Scientist: How does the starting nanobody sit on its target, a non-specific serine/threonine protein kinase from Candidatus Hadarchaeia?

Target: MAQEKGTVGVKVSEDFQEFLRKGEGWKYERLEKDSEMRKVVERVFDASTLLTLYHLINRGTLDRFGGAVSTGKEAHVFRALNPEGEYVAVKIYRVATSDFKNMYRYLVVDPRFRGIHRDRRQVVYAWASREYKNLQRAGEAGVSSPRAIDYEKNVLVMEFMGEEGLPYPRMKDSPPADPERVFRKLLKEVKLLYREAKLVHADLSEYNVLLSPDPILIDFSLGTDVSSPMAEEFLRRDLSNLSNFFRRQGVSVPPLAELLEEVKGEG

Starting nanobody: QLQLVESGGGLVQAGGSLRLSCTASGSIIFMGWFRQGPGKEREFVAVIDWSDGSTYYVDSVKGRFTISRDNAKNTLYLQMNSLKSEDTAVYYCAALGVSDNFLQFYWGKGTRVTVSS

Co-folded model of the target and the binder:
Amino acid sequence: MAQEKGTVGVKVSEDFQEFLRKGEGWKYERLEKDSEMRKVVERVFDASTLLTLYHLINRGTLDRFGGAVSTGKEAHVFRALNPEGEYVAVKIYRVATSDFKNMYRYLVVDPRFRGIHRDRRQVVYAWASREYKNLQRAGEAGVSSPRAIDYEKNVLVMEFMGEEGLPYPRMKDSPPADPERVFRKLLKEVKLLYREAKLVHADLSEYNVLLSPDPILIDFSLGTDVSSPMAEEFLRRDLSNLSNFFRRQGVSVPPLAELLEEVKGEG
Amino acid sequence: QLQLVESGGGLVQAGGSLRLSCTASGSIIFMGWFRQGPGKEREFVAVIDWSDGSTYYVDSVKGRFTISRDNAKNTLYLQMNSLKSEDTAVYYCAALGVSDNFLQFYWGKGTRVTVSS
Repeated sequence: MAQEKGTVGVKVSEDFQEFLRKGEGWKYERLEKDSEMRKVVERVFDASTLLTLYHLINRGTLDRFGGAVSTGKEAHVFRALNPEGEYVAVKIYRVATSDFKNMYRYLVVDPRFRGIHRDRRQVVYAWASREYKNLQRAGEAGVSSPRAIDYEKNVLVMEFMGEEGLPYPRMKDSPPADPERVFRKLLKEVKLLYREAKLVHADLSEYNVLLSPDPILIDFSLGTDVSSPMAEEFLRRDLSNLSNFFRRQGVSVPPLAELLEEVKGEG
Repeated sequence: QLQLVESGGGLVQAGGSLRLSCTASGSIIFMGWFRQGPGKEREFVAVIDWSDGSTYYVDSVKGRFTISRDNAKNTLYLQMNSLKSEDTAVYYCAALGVSDNFLQFYWGKGTRVTVSS
């Protein structure tokens, strides 16, 4: 038997369990029992979501799900397997309980999504579509981010950012050993995102950066076209969040005005 | 592992009715029916959330088919009324369940429904 207390679906090796006990590496909630997986599914899935998952499985995007990698108010991210046995990430936006008024507000400031109806399902589906499109733009621009694989309705399938089924750690949980280098790489990623992808992340912080040990931007759900009237405000917020984190890490971070000028390329 | 056993298929005349049943051995989150007609891809028919009983149907069967459950018997039903020749198919019971910390679909062997004119 591989494990003393683990479940058997995705095997949890002794080395992995010891890794978790030492408190090193990625910290996340893994589902250890079938009843715990059932509870997560009952909170997240409705019949329409189930049919969407069937369509993705039938067309070869997915095979089966492992445990949740991340949980939140608006969405859950699951580790999954494609038919080739390779890991993918599946993000499922909650239709039944999301704060759709705020979701709508963030959508309509983006010119790409003018005319979206204030229907709960349509708003949630547009959010998943926006993240898919943002990931595509980011990838085409060379930004370090998950590759977009597929989506349908409230379900997004993307690259699993990790090794052997274990996600790379969040910067919040595993601060960089060389924070100056990582800050400069992150600033380069933000610049590339702004200039080449024409996007502002709009939710950037140490919670949405993974380290492999190089930074990877994740959670593009709020990503907004640079032509939005809110784009500069969102960029200021992103840079301010990063500045605060890296100052706490001992980095001599330039004033916000200089960071904005560097990212946007003009005075 | 979750096992599904269907029954209730048969030959019926157009306009007639059949009731399919499917008994599950195991923990269920959703159960439903799919069908595969001659030379066609498997298609969705109906699904029921095992906890709250909410249902969802493909448009072509709305008003004619009714999906229901008996939690005590761990049994799914499909009442098929006003049957048409295009309803001829092998009907498969499907369930979404969890085993060994994996969430996946499980399928029965199917039960044949033939609608004659």

Colleague: The binder's long loop, around positions 96 to 105, lies across the target's helical M37 and V41 and the strand from R64 to G66. Binder aromatics, including F34, F105 and W107, meet target Y54 on another helix. Numbering is sequential, not an antibody scheme. All structures and binding changes here are computed predictions, not laboratory measurements.

Scientist: Taking that design as the parent, what does D100T do?

Colleague: Binder D100 makes a backbone-to-backbone hydrogen bond with target G9. The mutant ranks about level, so the parent stays. Threonine finds no lasting contact, suggesting that this bond is dispensable.

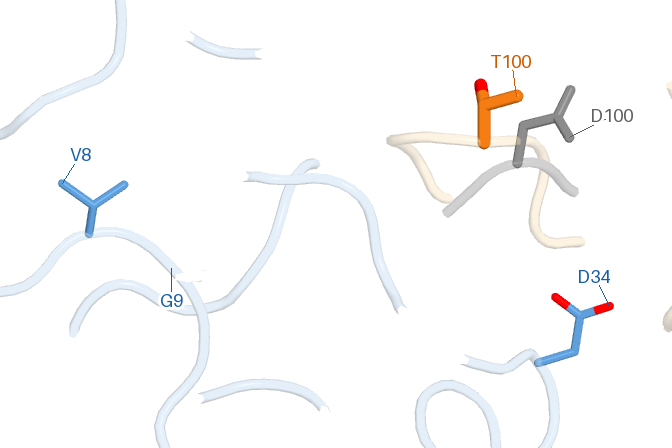
D100T, with the old side chain gray, the new one orange, and target V8, G9 and D34 blue. Throughout, dashed lines are the polar contacts of just the one model drawn; the description keeps to bonds found in a majority of the models.

Scientist: And S27N?

Colleague: Binder S27 hydrogen-bonds to target R38. Predicted binding is essentially unchanged, and serine stays. Asparagine merely grazes target D34, so this bond also seems to matter little.

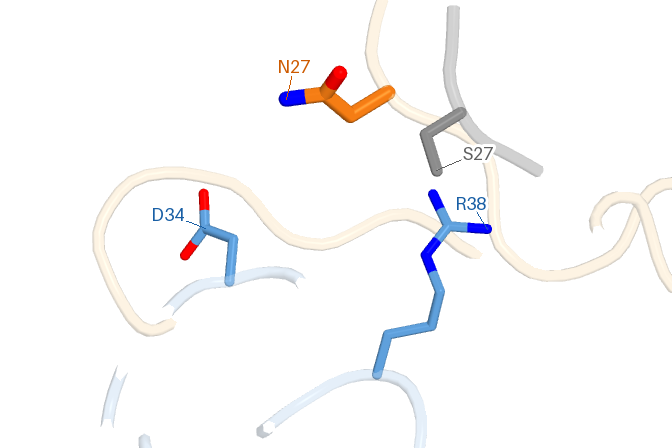
S27N beside target D34 and R38.

Scientist: What about F102D with L103Y?

Colleague: Binder F102 rests against target G9, V10, R64, F65, G66 and L81. Binder L103 touches target V41 and F45, and both touches and pairs backbones with F65. The mutant is predicted to bind far worse and is dropped. It cannot be placed reliably, so its contacts are unknown. Burying a charge or crowding in a tyrosine could each be responsible.

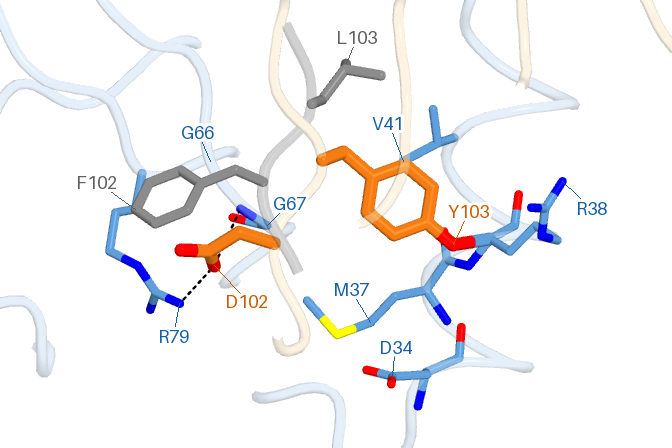
F102D and L103Y, with target residues including M37, V41 and G66.

Scientist: How does Y56T fare?

Colleague: Binder Y56 only brushes target A47. The predicted effect is neutral, so tyrosine stays. Threonine brushes the same residue, consistent with a peripheral position.

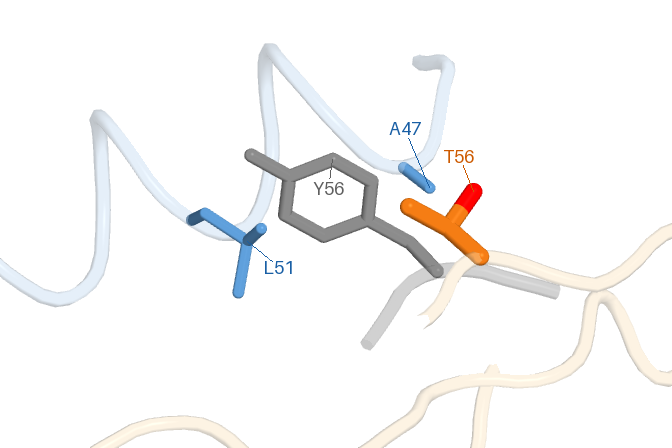
Y56T near target A47 and L51.

Scientist: What happens with F102W?

Colleague: The phenylalanine covers the target's R64 to G66 strand, plus G9, V10 and L81. This substitution is predicted to improve binding and enters the parent. Tryptophan keeps the strand and L81 but leaves G9 and V10, while binder F105 loses target L50. Its broader ring may better cover the surface over G66, which has no side chain.

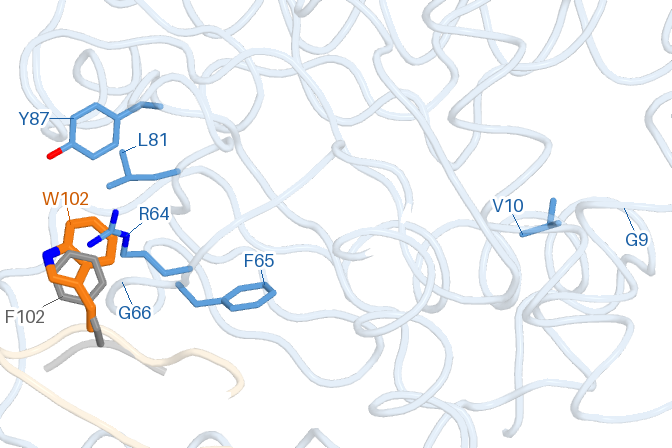
F102W with target G9, V10, R64 to G66, L81 and Y87.

Scientist: And F30Y with L103A?

Colleague: Binder F30 touches target L50, while L103 lies against target V41, F45 and F65. The mutant ranks better and becomes the parent. Tyrosine keeps L50, touches F45 and hydrogen-bonds to its backbone. Alanine gives up leucine's packing but retains the backbone bond to F65. Elsewhere, binder L96 gains target L50, binder F105 gains target Y54, and binder S51 loses a hydrogen bond to target E42. The added hydroxyl plausibly helps, but neither substitution can be credited alone.

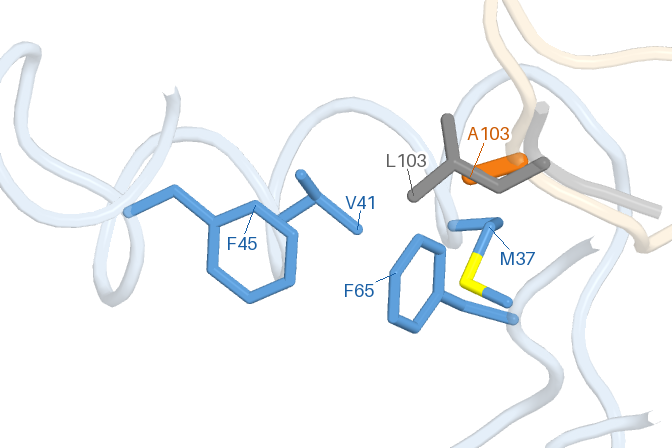
L103A among target M37, V41, F45 and F65.

Scientist: What about I28L and Y56R together?

Colleague: In this parent, I28 skims target R38, and Y56 rests on target A47 and L51. The predicted effect is negative, so both are discarded. Leucine has no stable contact, arginine only grazes target D46 and A47, and binder N101 loses its backbone hydrogen bond to target D34. Lost aromatic packing may contribute, though either substitution could be at fault.

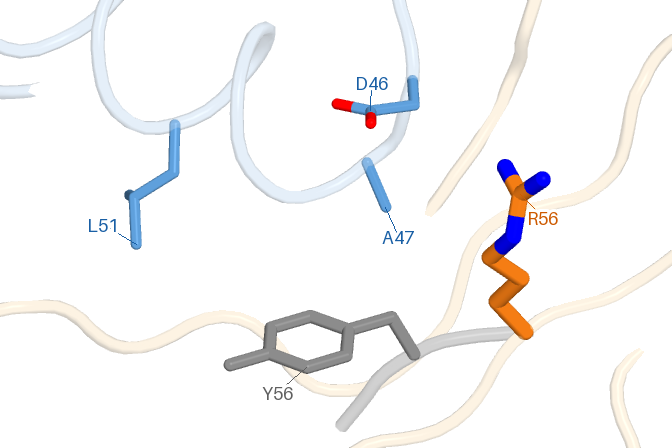
Y56R beside target D46, A47 and L51.

Scientist: What comes of L96F with V98I?

Colleague: Binder L96 contacts target F45 and L50, and V98 contacts target D34, M37 and R38. The mutant is superior by the score and is the new parent. Both replacements keep those partners, and phenylalanine also reaches target F65. Binder Y30 shifts its packing from target F45 to A47 and adds a hydrogen bond to A47's backbone. Together, the larger side chains probably fill this mostly hydrophobic surface more fully.

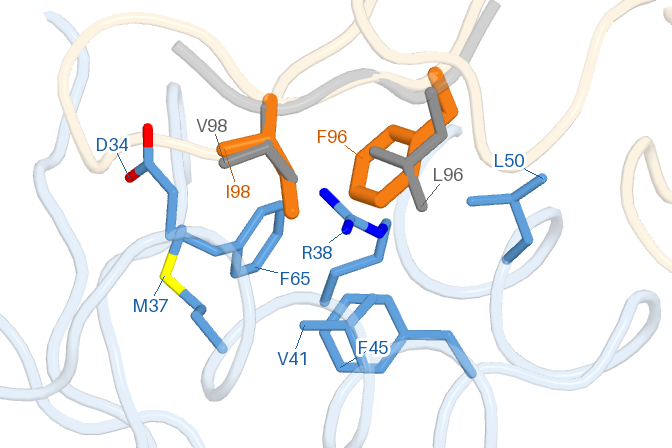
L96F and V98I, with target residues including M37, F45, L50 and F65.

Scientist: And N101G?

Colleague: Binder N101 has that backbone hydrogen bond to target D34. The ranking hardly moves, and the parent stands. Glycine lightly touches target D34, M37, F65 and G66, so asparagine appears unnecessary.

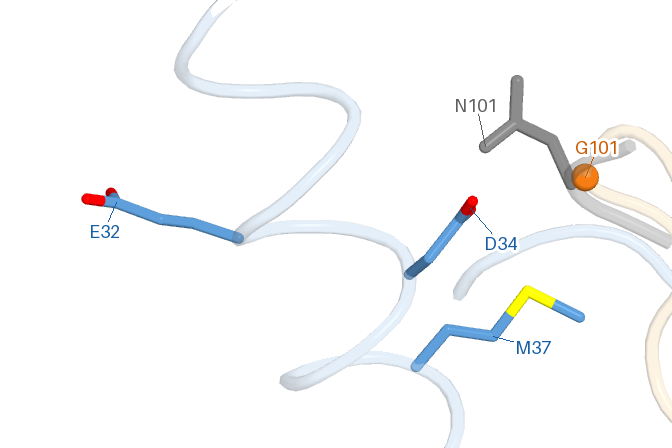
N101G near target E32, D34 and M37.

Scientist: How about S27M with D100E?

Colleague: Binder S27 bonds to target R38, and D100 now just brushes target D34. The mutant is predicted to bind about equally well and is not kept. Methionine lies against R38, perhaps replacing the hydrogen bond with packing, while glutamate remains marginal at D34.

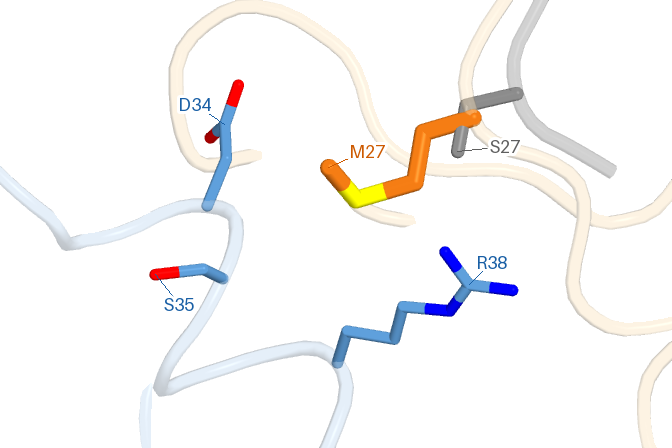
S27M with target D34, S35 and R38.

Scientist: What does N101M do?

Colleague: The asparagine's link is its backbone bond to target D34. The predicted effect is negligible, leaving the parent in place. Methionine keeps the bond and stretches along target L31 to D34 and M37, while binder W102 loses target A80. Extra contact along this largely charged stretch apparently earns little.

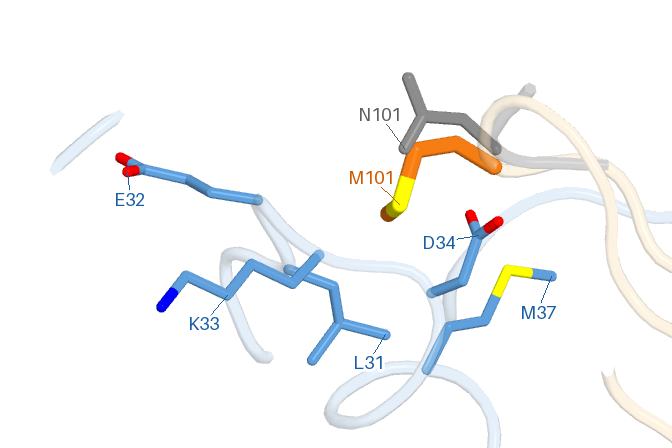
N101M alongside target L31 to D34 and M37.

Scientist: And Y30W with I98H?

Colleague: Binder Y30 bonds to the backbones of target F45 and A47 and touches A47 and L50. Binder I98 sits on target D34, M37 and R38. The pair is predicted to impair binding and is dropped. Tryptophan touches target D46, A47 and L50 but bonds only to F45, and histidine keeps only M37. Binder I29 loses R38 and binder N101 its D34 bond, though binder Y56 gains target L51. Poorer fit at either position could explain this.

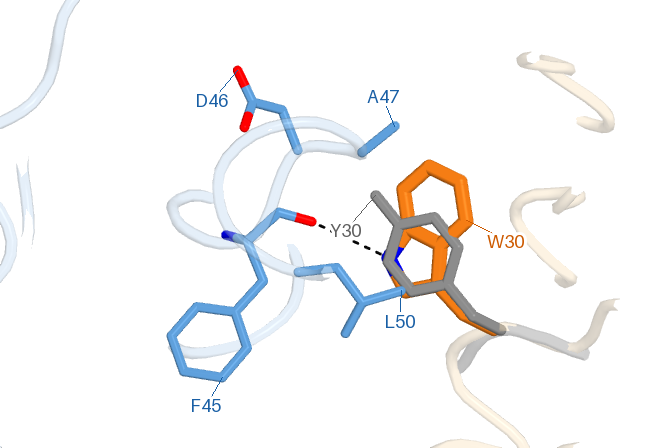
Y30W with target F45, D46, A47 and L50.

Scientist: What about I98V with Q104R?

Colleague: Binder I98 meets target D34, M37 and R38, and Q104 leans on target R64. The mutant is comparable by the score, so the parent remains. Valine keeps the same partners, arginine lies against R64 despite their like charges, and binder I29 gains target E42. Since valine seems sufficient, L96F may have supplied the earlier gain, unless Q104R masks a loss.

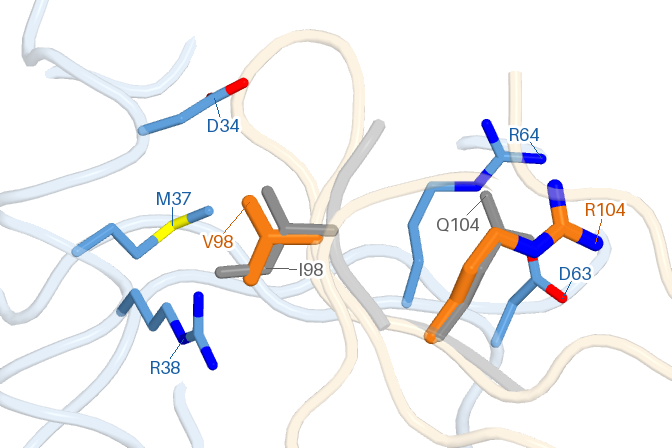
I98V and Q104R with target D34, M37, R38, D63 and R64.

Scientist: And N101G combined with Q104R?

Colleague: These replace the binder residues bonding to target D34 and resting on target R64. Predicted binding stays about the same, and neither is adopted. Glycine again makes only glancing contacts. Arginine forms a salt bridge with target D63 while still against R64, so attraction and repulsion may cancel.

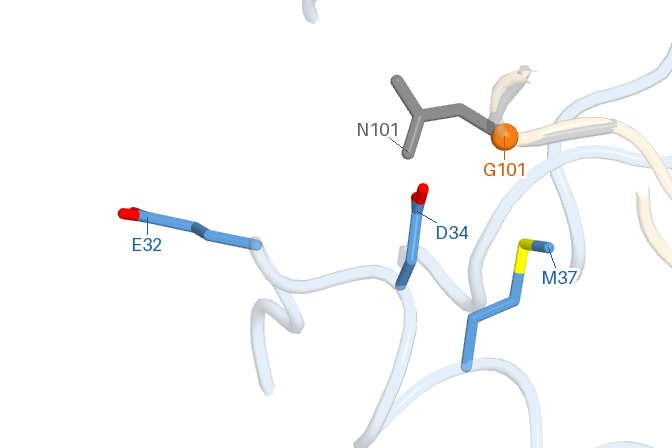
N101G beside target E32, D34 and M37.

Scientist: How does Y30H with I98L fare?

Colleague: Binder Y30 bridges the target backbone at F45 and A47, and I98 covers target D34, M37 and R38. This mutant ranks worse and is set aside. Histidine keeps the F45 bond and contact with target L50 but loses A47, while leucine loses D34. Binder N101's bond to D34 also goes, binder I29 trades target R38 for E42, and binder F96 gains target V41. Histidine may be too short, or leucine's different branching may unsettle the loop.

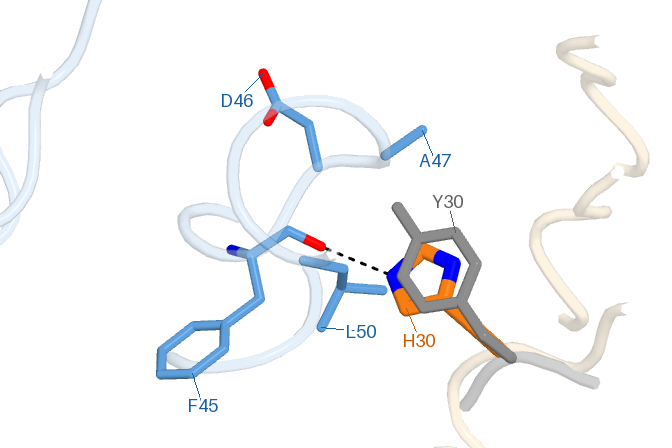
Y30H near target F45, D46, A47 and L50.

Scientist: What happens with S27D?

Colleague: The serine hydrogen-bonds to target R38. The mutant ranks alongside the parent, which stays. Aspartate contacts R38 and forms a salt bridge, whose benefit may be offset by the cost of shedding water.

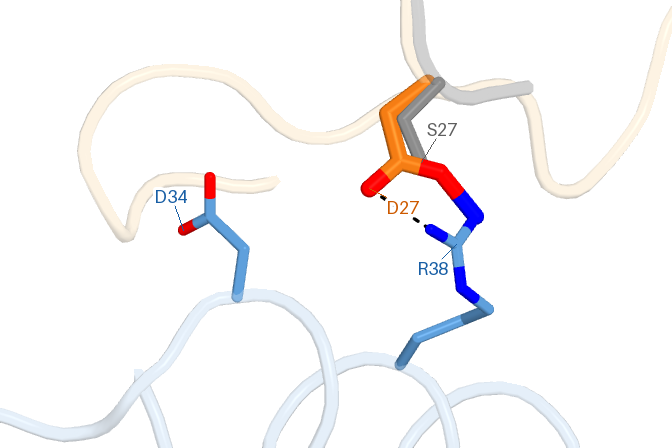
S27D with target D34 and R38.

Scientist: Which design is best overall?

Colleague: The one carrying F30Y, L96F, V98I, F102W and L103A. It is predicted to bind far better than the start, with a confidently modelled interface.

Final nanobody: QLQLVESGGGLVQAGGSLRLSCTASGSIIYMGWFRQGPGKEREFVAVIDWSDGSTYYVDSVKGRFTISRDNAKNTLYLQMNSLKSEDTAVYYCAAFGISDNWAQFYWGKGTRVTVSS

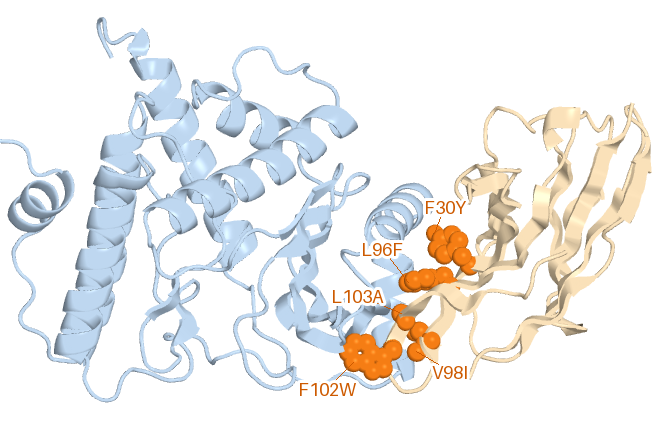
The final complex, with the target pale blue, the binder pale orange, and side chains differing from the start as orange spheres.

Scientist: So what does this target want from a binder?

Colleague: The predictions favor aromatic packing supported by hydrogen bonds to the target's backbone. The clearest case, isolated by a single substitution, is tryptophan at binder 102 over target R64 to G66 and L81. Paired substitutions support tyrosine at 30, bonding to target F45 and A47, and phenylalanine at 96, among target F45, L50 and F65. Isoleucine or valine suits binder 98, and alanine suffices at 103, where the backbone pairs with target F65. The binder's aromatics around target Y54 persist, though their importance is untested.

Changes at binder 27, 100, 101 and 104 offer little predicted gain, even with new salt bridges. The combinations to avoid are F102D with L103Y above all, then I28L with Y56R, Y30W with I98H, and Y30H with I98L.